# Fitting a minibinder to a dust mite lipid transfer protein

How can a small protein cover exposed hydrophobic side chains while accommodating the charges and backbone groups among them? That is the problem at this site on the phosphatidylglycerol/phosphatidylinositol transfer protein of Dermatophagoides farinae. All structures and binding outcomes here are predicted by computer, and none is measured.

Target sequence: MTNFGTIYFGLIFATFSALENNNAEQMFEIDIQPCHRLIDTPELVTIDSCKYGQQRCHILEPGNNYTFTIQFQNQIPAIKLFIRLYALINRKRYRLPLFQEKNFCSKMTSIISGEKPKNCPLVAYDIYRFVIPLCVPESAPNFRGQLKLLMVNENKQKLFCTNMPLWIQPPRY

Starting 66-residue binder: NSDEEEQEAFAELFREYQRETRKAKTKEDKEKVAEKIRKKLKKNGLDLDAGTVIAVFSLEPMKDFE

Folding the sequences together gives this model.
């Protein structure tokens, strides 16, 4: 006496397992924290590579390039957009002289329309995405800490601010 | 020193590290640059862990993004 239902059930499960093993594009989220309760936080910060295969990744390996993608909702009028990066060392903030005087207006992409505005101002309450590309040289020593990312307009009003973990370490085998 | 002077000293050392390490062609020469910066951190009164500072100083934008 053959158990016909059991055989069919087993085949269906095997088929599902193969389909669920599909390769999906991975966005590696960084576990961001607010800077201050009165300053907006980005909706999302992702990184384009994670050697440990984790969805939440903050470990950078020497010798690699990384692209950070920042997504935020615009609340404040701006005709120029500037980034300030800080390293948090020994409970103090030190501003990194990176991207100084670079206007990010032309670097924005609207999530809703998919268009890149040629100039500011950005549309109020629209959601924008931009990238920050960083290189970690092979000679970089180990680091465990945090970066602070701040965006300001031409009047130094703060559009968003976030703290994020960033570690630099060689891969472990 | 005021907070502004400390920030400016940090930024100047960041720029010096970047400039000198780009000139350095070997790993040994890059380590010499790092040691020089460690000494200048002390001399400028920056009470910071030098290994941590050098790691942060190593971050740079990709060349095409400028």
């Amino acid at each position: 006496m053959t158990n016909f239902g059991t055989i069919y059930f087993g085949l269906i499960f095997a088929t599902f397992s193969a389909l669920e093993n599909n390769n999906a594009e991975q966005m590696f989220e960084i576990d961001i924290q607010p800077c201050h309760r009165l300053i907006d936080t980005p909706e999302l910060v992702t990184i384009d590579s994670c050697k440990y295969g984790q969805q939440r990744c903050h470990i950078l390996e020497p010798g690699n390039n990384y692209t950070f993608t920042i997504q935020f909702q615009n609340q404040i009028p701006a005709i120029k957009l500037f980034i300030r990066l800080y390293a948090l060392i020994n409970r103090k903030r030190y501003r990194l002289p990176l991207f100084q005087e670079k206007n990010f207006c032309s670097k924005m992409t609207s999530i809703i329309s998919g268009e890149k505005p040629k100039n500011c101002p950005l549309v109020a309450y629209d959601i924008y995405r931009f990238v920050i590309p960083l290189c970690v040289p092979e000679s970089a020593p180990n680091f465990r800490g945090q970066l602070k990312l701040l965006m300001v307009n031409e009047n130094k009003q703060k559009l968003f601010c976030t703290n994020m973990p960033l570690w630099i370490q060689p891969p472990r085998y | 020193n005021s907070d502004e002077e400390e920030q400016e000293a940090f930024a100047e050392l960041f720029r010096e590290y970047q400039r000198e390490t780009r000139k350095a062609k070997t790993k040994e020469d890059k380590e010499k640059v790092a040691e020089k910066i460690r000494k200048k951190l002390k001399k400028n009164g920056l009470d910071l862990d030098a290994g941590t500072v050098i790691a942060v100083f190593s971050l740079e934008p990709m060349k095409d993004f400028e």

Each round makes one or two swaps in the parent sequence, the best binder so far.

## Round 1: F14M and I54V

Binder F14, in helix 1, rests on target L96, P97 and L98, while I54, in helix 3, meets target P141. What happens when both shrink?

Result: Predicted affinity decreases sharply, and the parent sequence stands. No reliable complex emerges. Lost hydrophobic packing is plausible, but neither swap can be singled out.

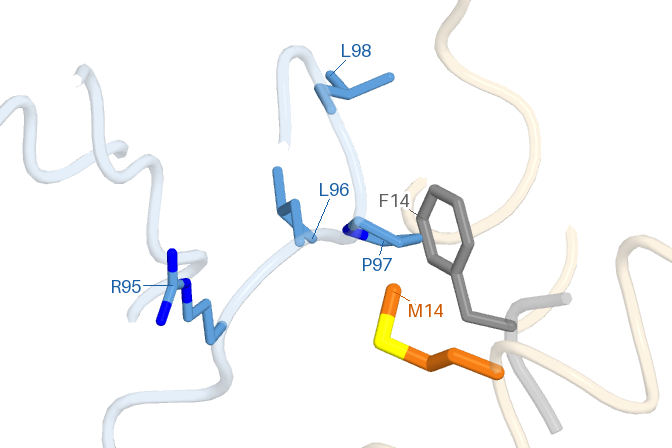
F14M beside target L96, P97 and L98, with the old side chain gray, the new one orange and target residues blue. Throughout, dashed lines are the polar contacts of just the one model drawn; the text follows the consensus of the predictions, so the two can differ.

## Round 2: L59A and M62F

In the binder's C-terminal loop, L59 grazes target L98, C135, V136 and I168. Binder M62 touches target N65 and P133, sharing a backbone hydrogen bond with P133. What if one shrinks and the other turns aromatic?

Result: Predicted binding is about unchanged, and neither swap is kept. A59 grazes only target L98 and C135. F62 adds target Y66, L134 and C135 but loses the hydrogen bond, perhaps an even trade.

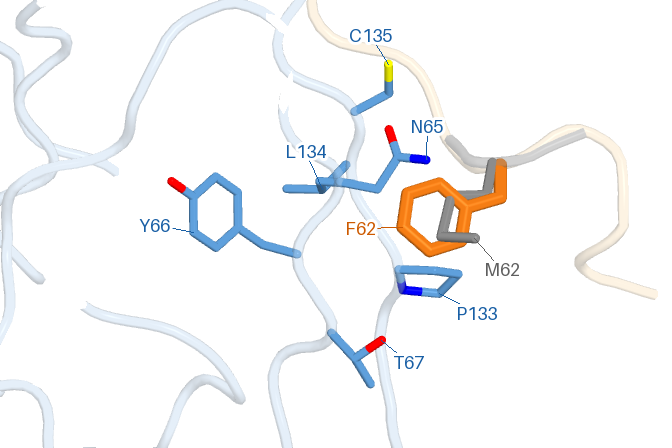
M62F among target N65, Y66, P133, L134 and C135.

## Round 3: P61L

Binder loop residue P61 lies against target F99. How does leucine compare?

Result: Predicted affinity increases, and P61L joins the parent sequence. L61 covers target L98 as well as F99, probably through its longer nonpolar reach. Binder A11, F57 and L59 also gain contacts, though F65 leaves target F99.

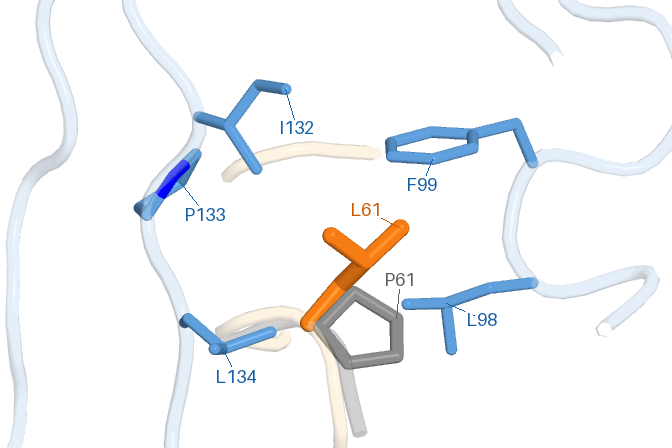
P61L near target L98 and F99.

## Round 4: F14L

The helix 1 ring of binder F14 covers target L96, P97 and L98. What does leucine do here?

Result: The design is predicted to bind far worse and is dropped. Its placement is uncertain, but this lone swap suggests that hydrophobicity is insufficient without the ring's size or shape.

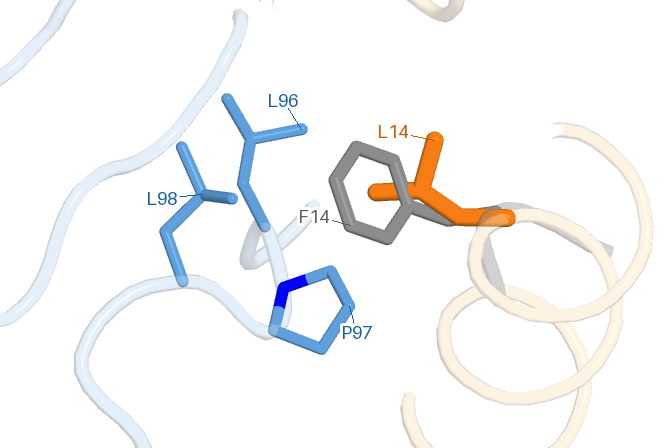
F14L beside target L96, P97 and L98.

## Round 5: F10W and F14K

In helix 1, F10 contacts target I89, Y94 and L96, and F14 contacts target L96 through L98. What follows from a larger ring and a positive charge?

Result: The predicted effect is strongly negative, and both are discarded. No dependable binding arrangement appears. Lysine probably suits this oily patch poorly, while tryptophan's share is unknown.

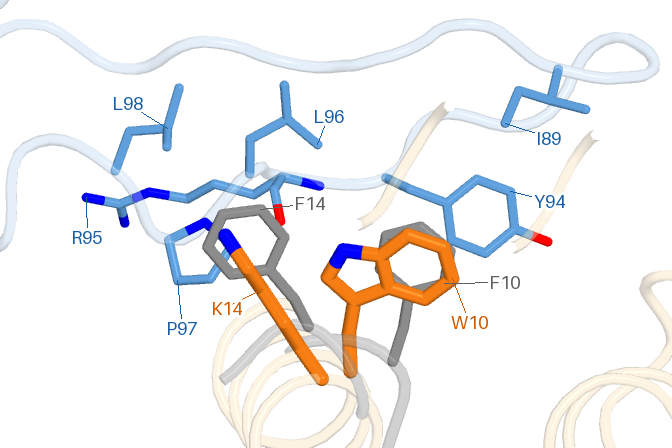
F10W and F14K with target I89 and Y94 through L98.

## Round 6: L59I and F65M

In the binder's loop, L59 touches target L134. Binder F65 nestles among target K102, F104, K107 and P133, its backbone hydrogen-bonded to K107. How do isoleucine and methionine fare?

Result: Predicted affinity decreases, so the parent sequence stays. I59 still meets target L134, but M65 retains only target P133. The missing ring is the likelier cause, though it is not tested alone.

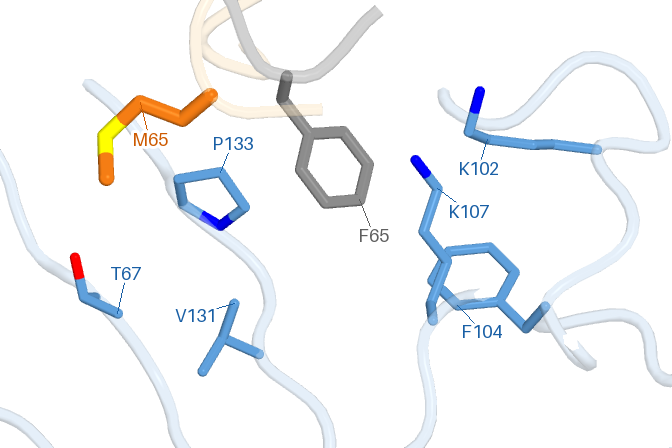
F65M amid target K102, F104, K107 and P133.

## Round 7: M62F

Binder loop residue M62 still contacts target N65 and P133, with the backbone bond to P133. What does phenylalanine do alone, now that L61 is present?

Result: This variant is predicted to bind worse and is set aside. F62 keeps those interactions and adds target C135, while binder F57 leaves target L96. The contacts offer no clear explanation.

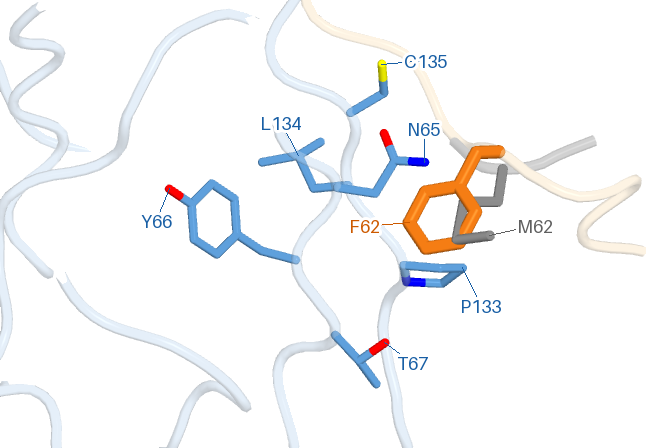
M62F near target N65, P133 and C135.

## Round 8: I54M and V56L

In helix 3, I54 meets target P141, and V56 meets target A87, L96 and F143. Do longer side chains matter?

Result: The predicted effect is roughly neutral, and neither is retained. M54 adds target S139 while L56 loses target L96, so gains and losses may cancel.

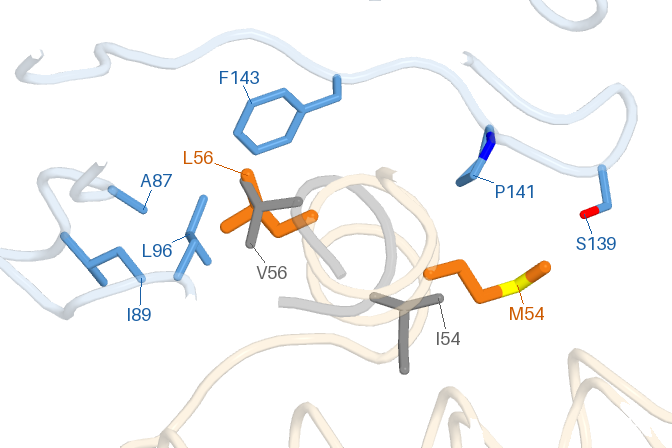
V56L and I54M with target A87, L96, S139, P141 and F143.

## Round 9: G51K and M62P

Binder G51, in helix 3, only brushes target P141. Loop residue M62 touches target N65 and P133 and bonds to the latter's backbone. What comes of lysine and proline?

Result: The predicted effect is positive, and both enter the parent sequence. K51 leans on target P141. P62 contacts target P133 and C135 but cannot donate the backbone hydrogen bond. Added packing or a stiffer loop could be responsible, and the swaps' contributions cannot be separated.

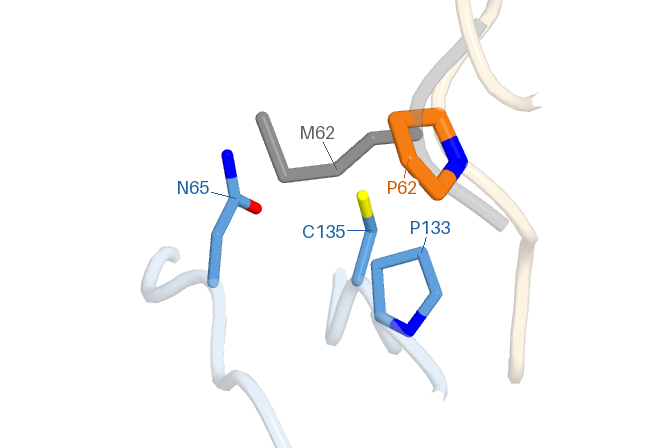
M62P beside target N65, P133 and C135.

## Round 10: A11P and S58A

Binder A11, in helix 1, skims target P97, and S58, in helix 3, contacts target P137 and A140. How does the design respond to proline and alanine?

Result: Predicted affinity decreases greatly, and both are rejected. There is no trustworthy complex to inspect. Proline may disrupt helix 1, though the pairing leaves this unproven.

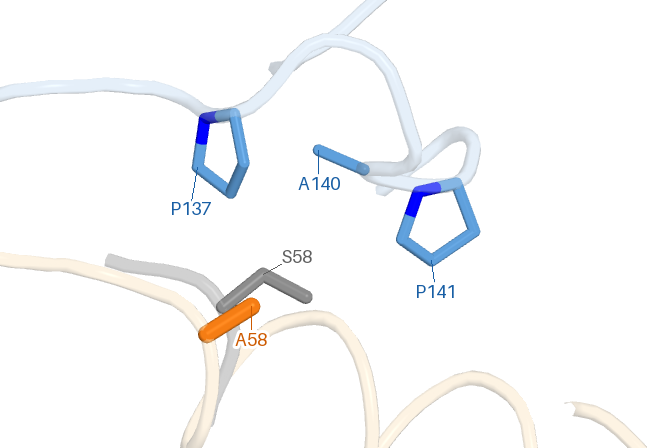
S58A near target P137, A140 and P141.

## Round 11: F10Y

Binder F10, in helix 1, sits against target I89, Y94 and L96. What difference does a hydroxyl make?

Result: The binder is predicted to bind much worse, so F10 stays. Y10 keeps only target Y94, and binder E6 loses its links to target K92 and Y94, though other polar contacts form. The hydroxyl may be too bulky or polar for this patch.

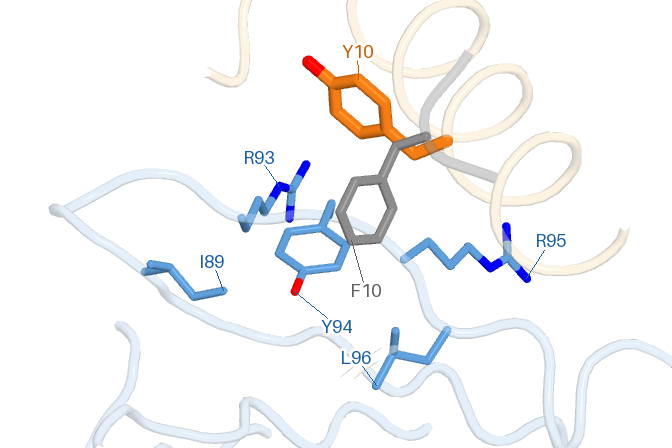
F10Y among target I89, Y94 and L96.

## Round 12: E66Q

The backbone of the binder's terminal E66 hydrogen-bonds to target K102 and K107. What if its side chain loses its charge?

Result: Predicted affinity holds about steady, and E66 remains. Q66 keeps the bond to target K102 only. Because these bonds use the backbone, side-chain charge probably matters little.

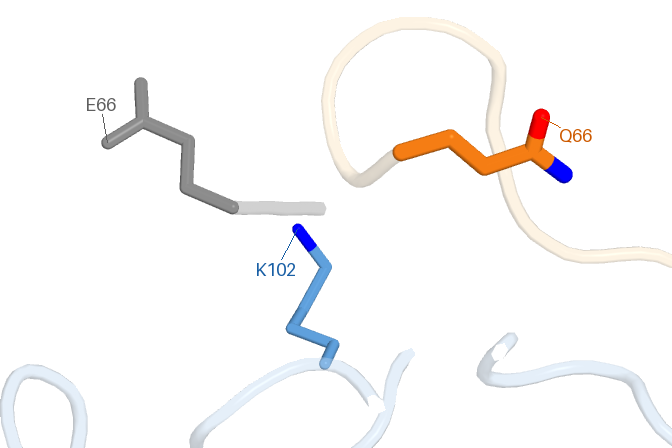
E66Q beside target K102, with the old binder superimposed on the new pose.

## Round 13: A55W

Binder A55, in helix 3, faces target P141 and F143. What does a much larger side chain bring?

Result: A large negative effect is predicted, and A55 stays. W55 adds target V136, P137, A140 and I168, but binder L48, T52 and I54 each lose packing. The bulky ring may displace its neighbors.

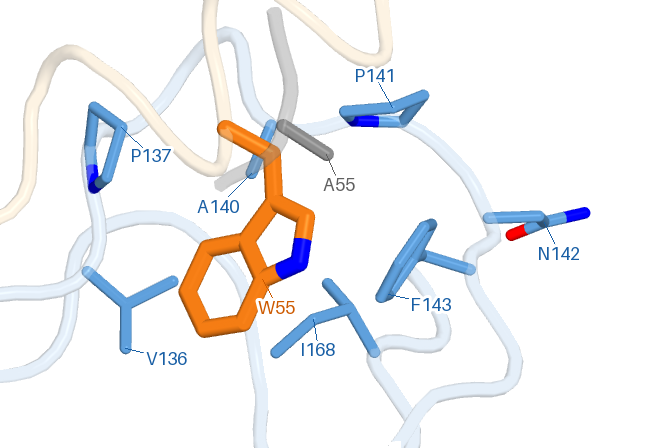
A55W among target V136, P137, A140, P141, F143 and I168.

## Round 14: S58G

At the end of helix 3, binder S58 touches target P137 and A140. What happens without its side chain?

Result: The design is predicted to bind better and becomes the parent sequence. G58 merely brushes target C135 and P137. Binder F10, L46 and I54 gain contacts, while L48, A55 and V56 lose some. Glycine may ease the turn out of the helix, but the contacts alone do not explain the gain.

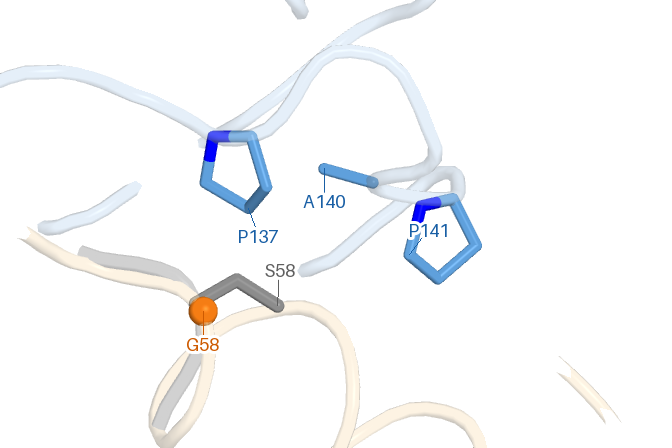
S58G near target P137, A140 and P141.

## Round 15: I54L

Binder I54, in helix 3, now touches target S139 and P141. Does moving its branch point matter?

Result: Predicted binding hardly shifts, and I54 is retained. L54 holds target P141 but loses S139, suggesting that this contact contributes little.

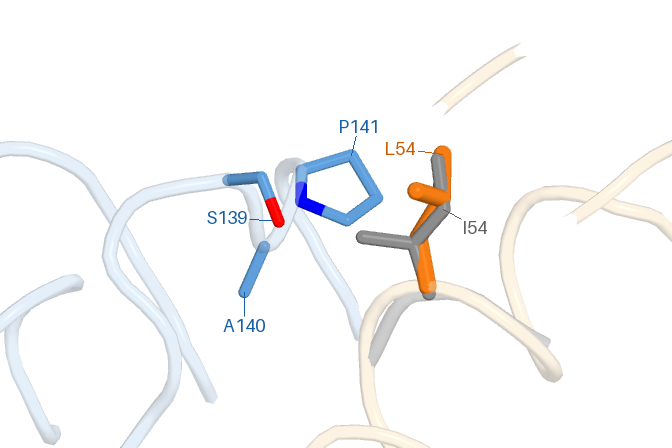
I54L beside target S139, A140 and P141.

## Round 16: N1D

Binder N1, at the chain's tip, has no lasting target contact. What does a negative charge do there?

Result: The predicted effect is negligible, and the swap is left out. D1 also makes no stable contact, which probably explains this.

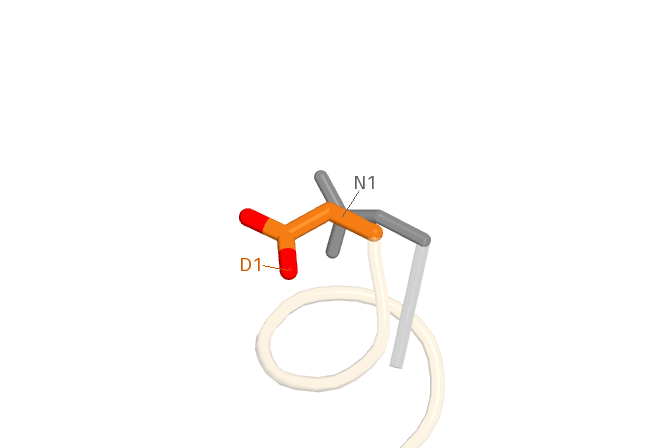
N1D, with no target residue close enough to draw.

## Round 17: S2V

Binder S2 begins helix 1 without consistently touching the target. How does nonpolar valine compare?

Result: Predicted affinity is essentially level, leaving the parent sequence in place. V2 reaches target K92 and Y94, but binder Q7 loses its hydrogen bond to the backbone of target R93, possibly offsetting the gain.

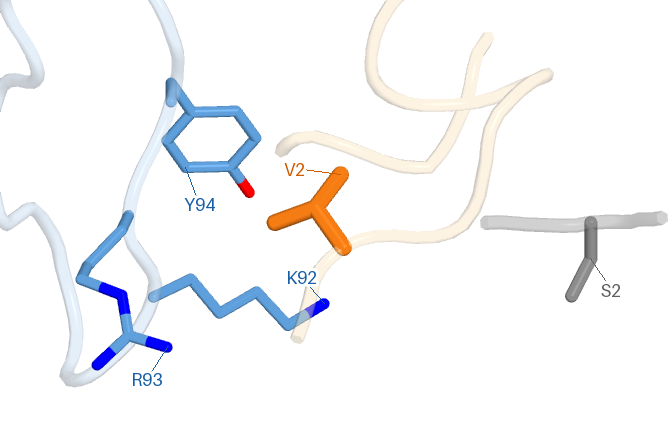
S2V near target K92, R93 and Y94, with the old binder superimposed on the new pose.

## What this target wants

The best design carries G51K, S58G, P61L and M62P, and is predicted to bind far better than the start.

Final sequence: NSDEEEQEAFAELFREYQRETRKAKTKEDKEKVAEKIRKKLKKNGLDLDAKTVIAVFGLELPKDFE

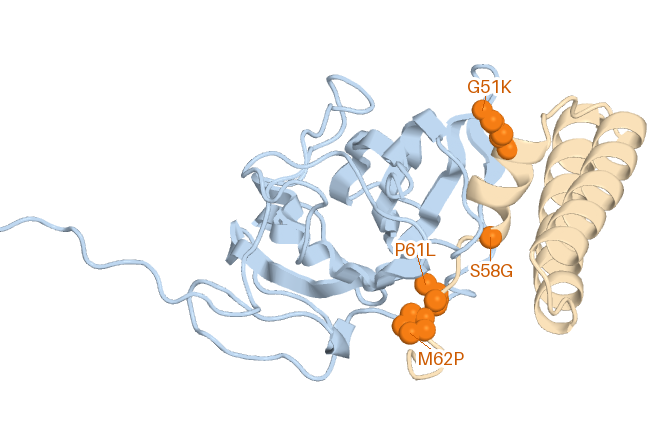
The final complex, with the target pale blue, the binder pale orange and changed side chains as orange spheres.

The predictions favor phenylalanine at binder positions 10 and 14, covering target Y94 through L98. Alongside them, binder D3 and E6 form salt bridges with target K92, and binder Q7 bonds to the strand's backbone. Helix 3 meets target F143 through T52, A55 and V56, with small alanine preferred at 55 and glycine at 58. Position 54 tolerates leucine.

In the binder's loop, the predictions favor leucine at 61 against target L98 and F99, and probably an aromatic ring at 65. Proline at 62 and lysine at helix position 51 are supported only as a pair.

The predictions disfavor replacing binder F14, adding a hydroxyl at 10, placing tryptophan at 55 and, less certainly, putting proline inside helix 1. At this site, extra contacts alone do not ensure higher predicted affinity.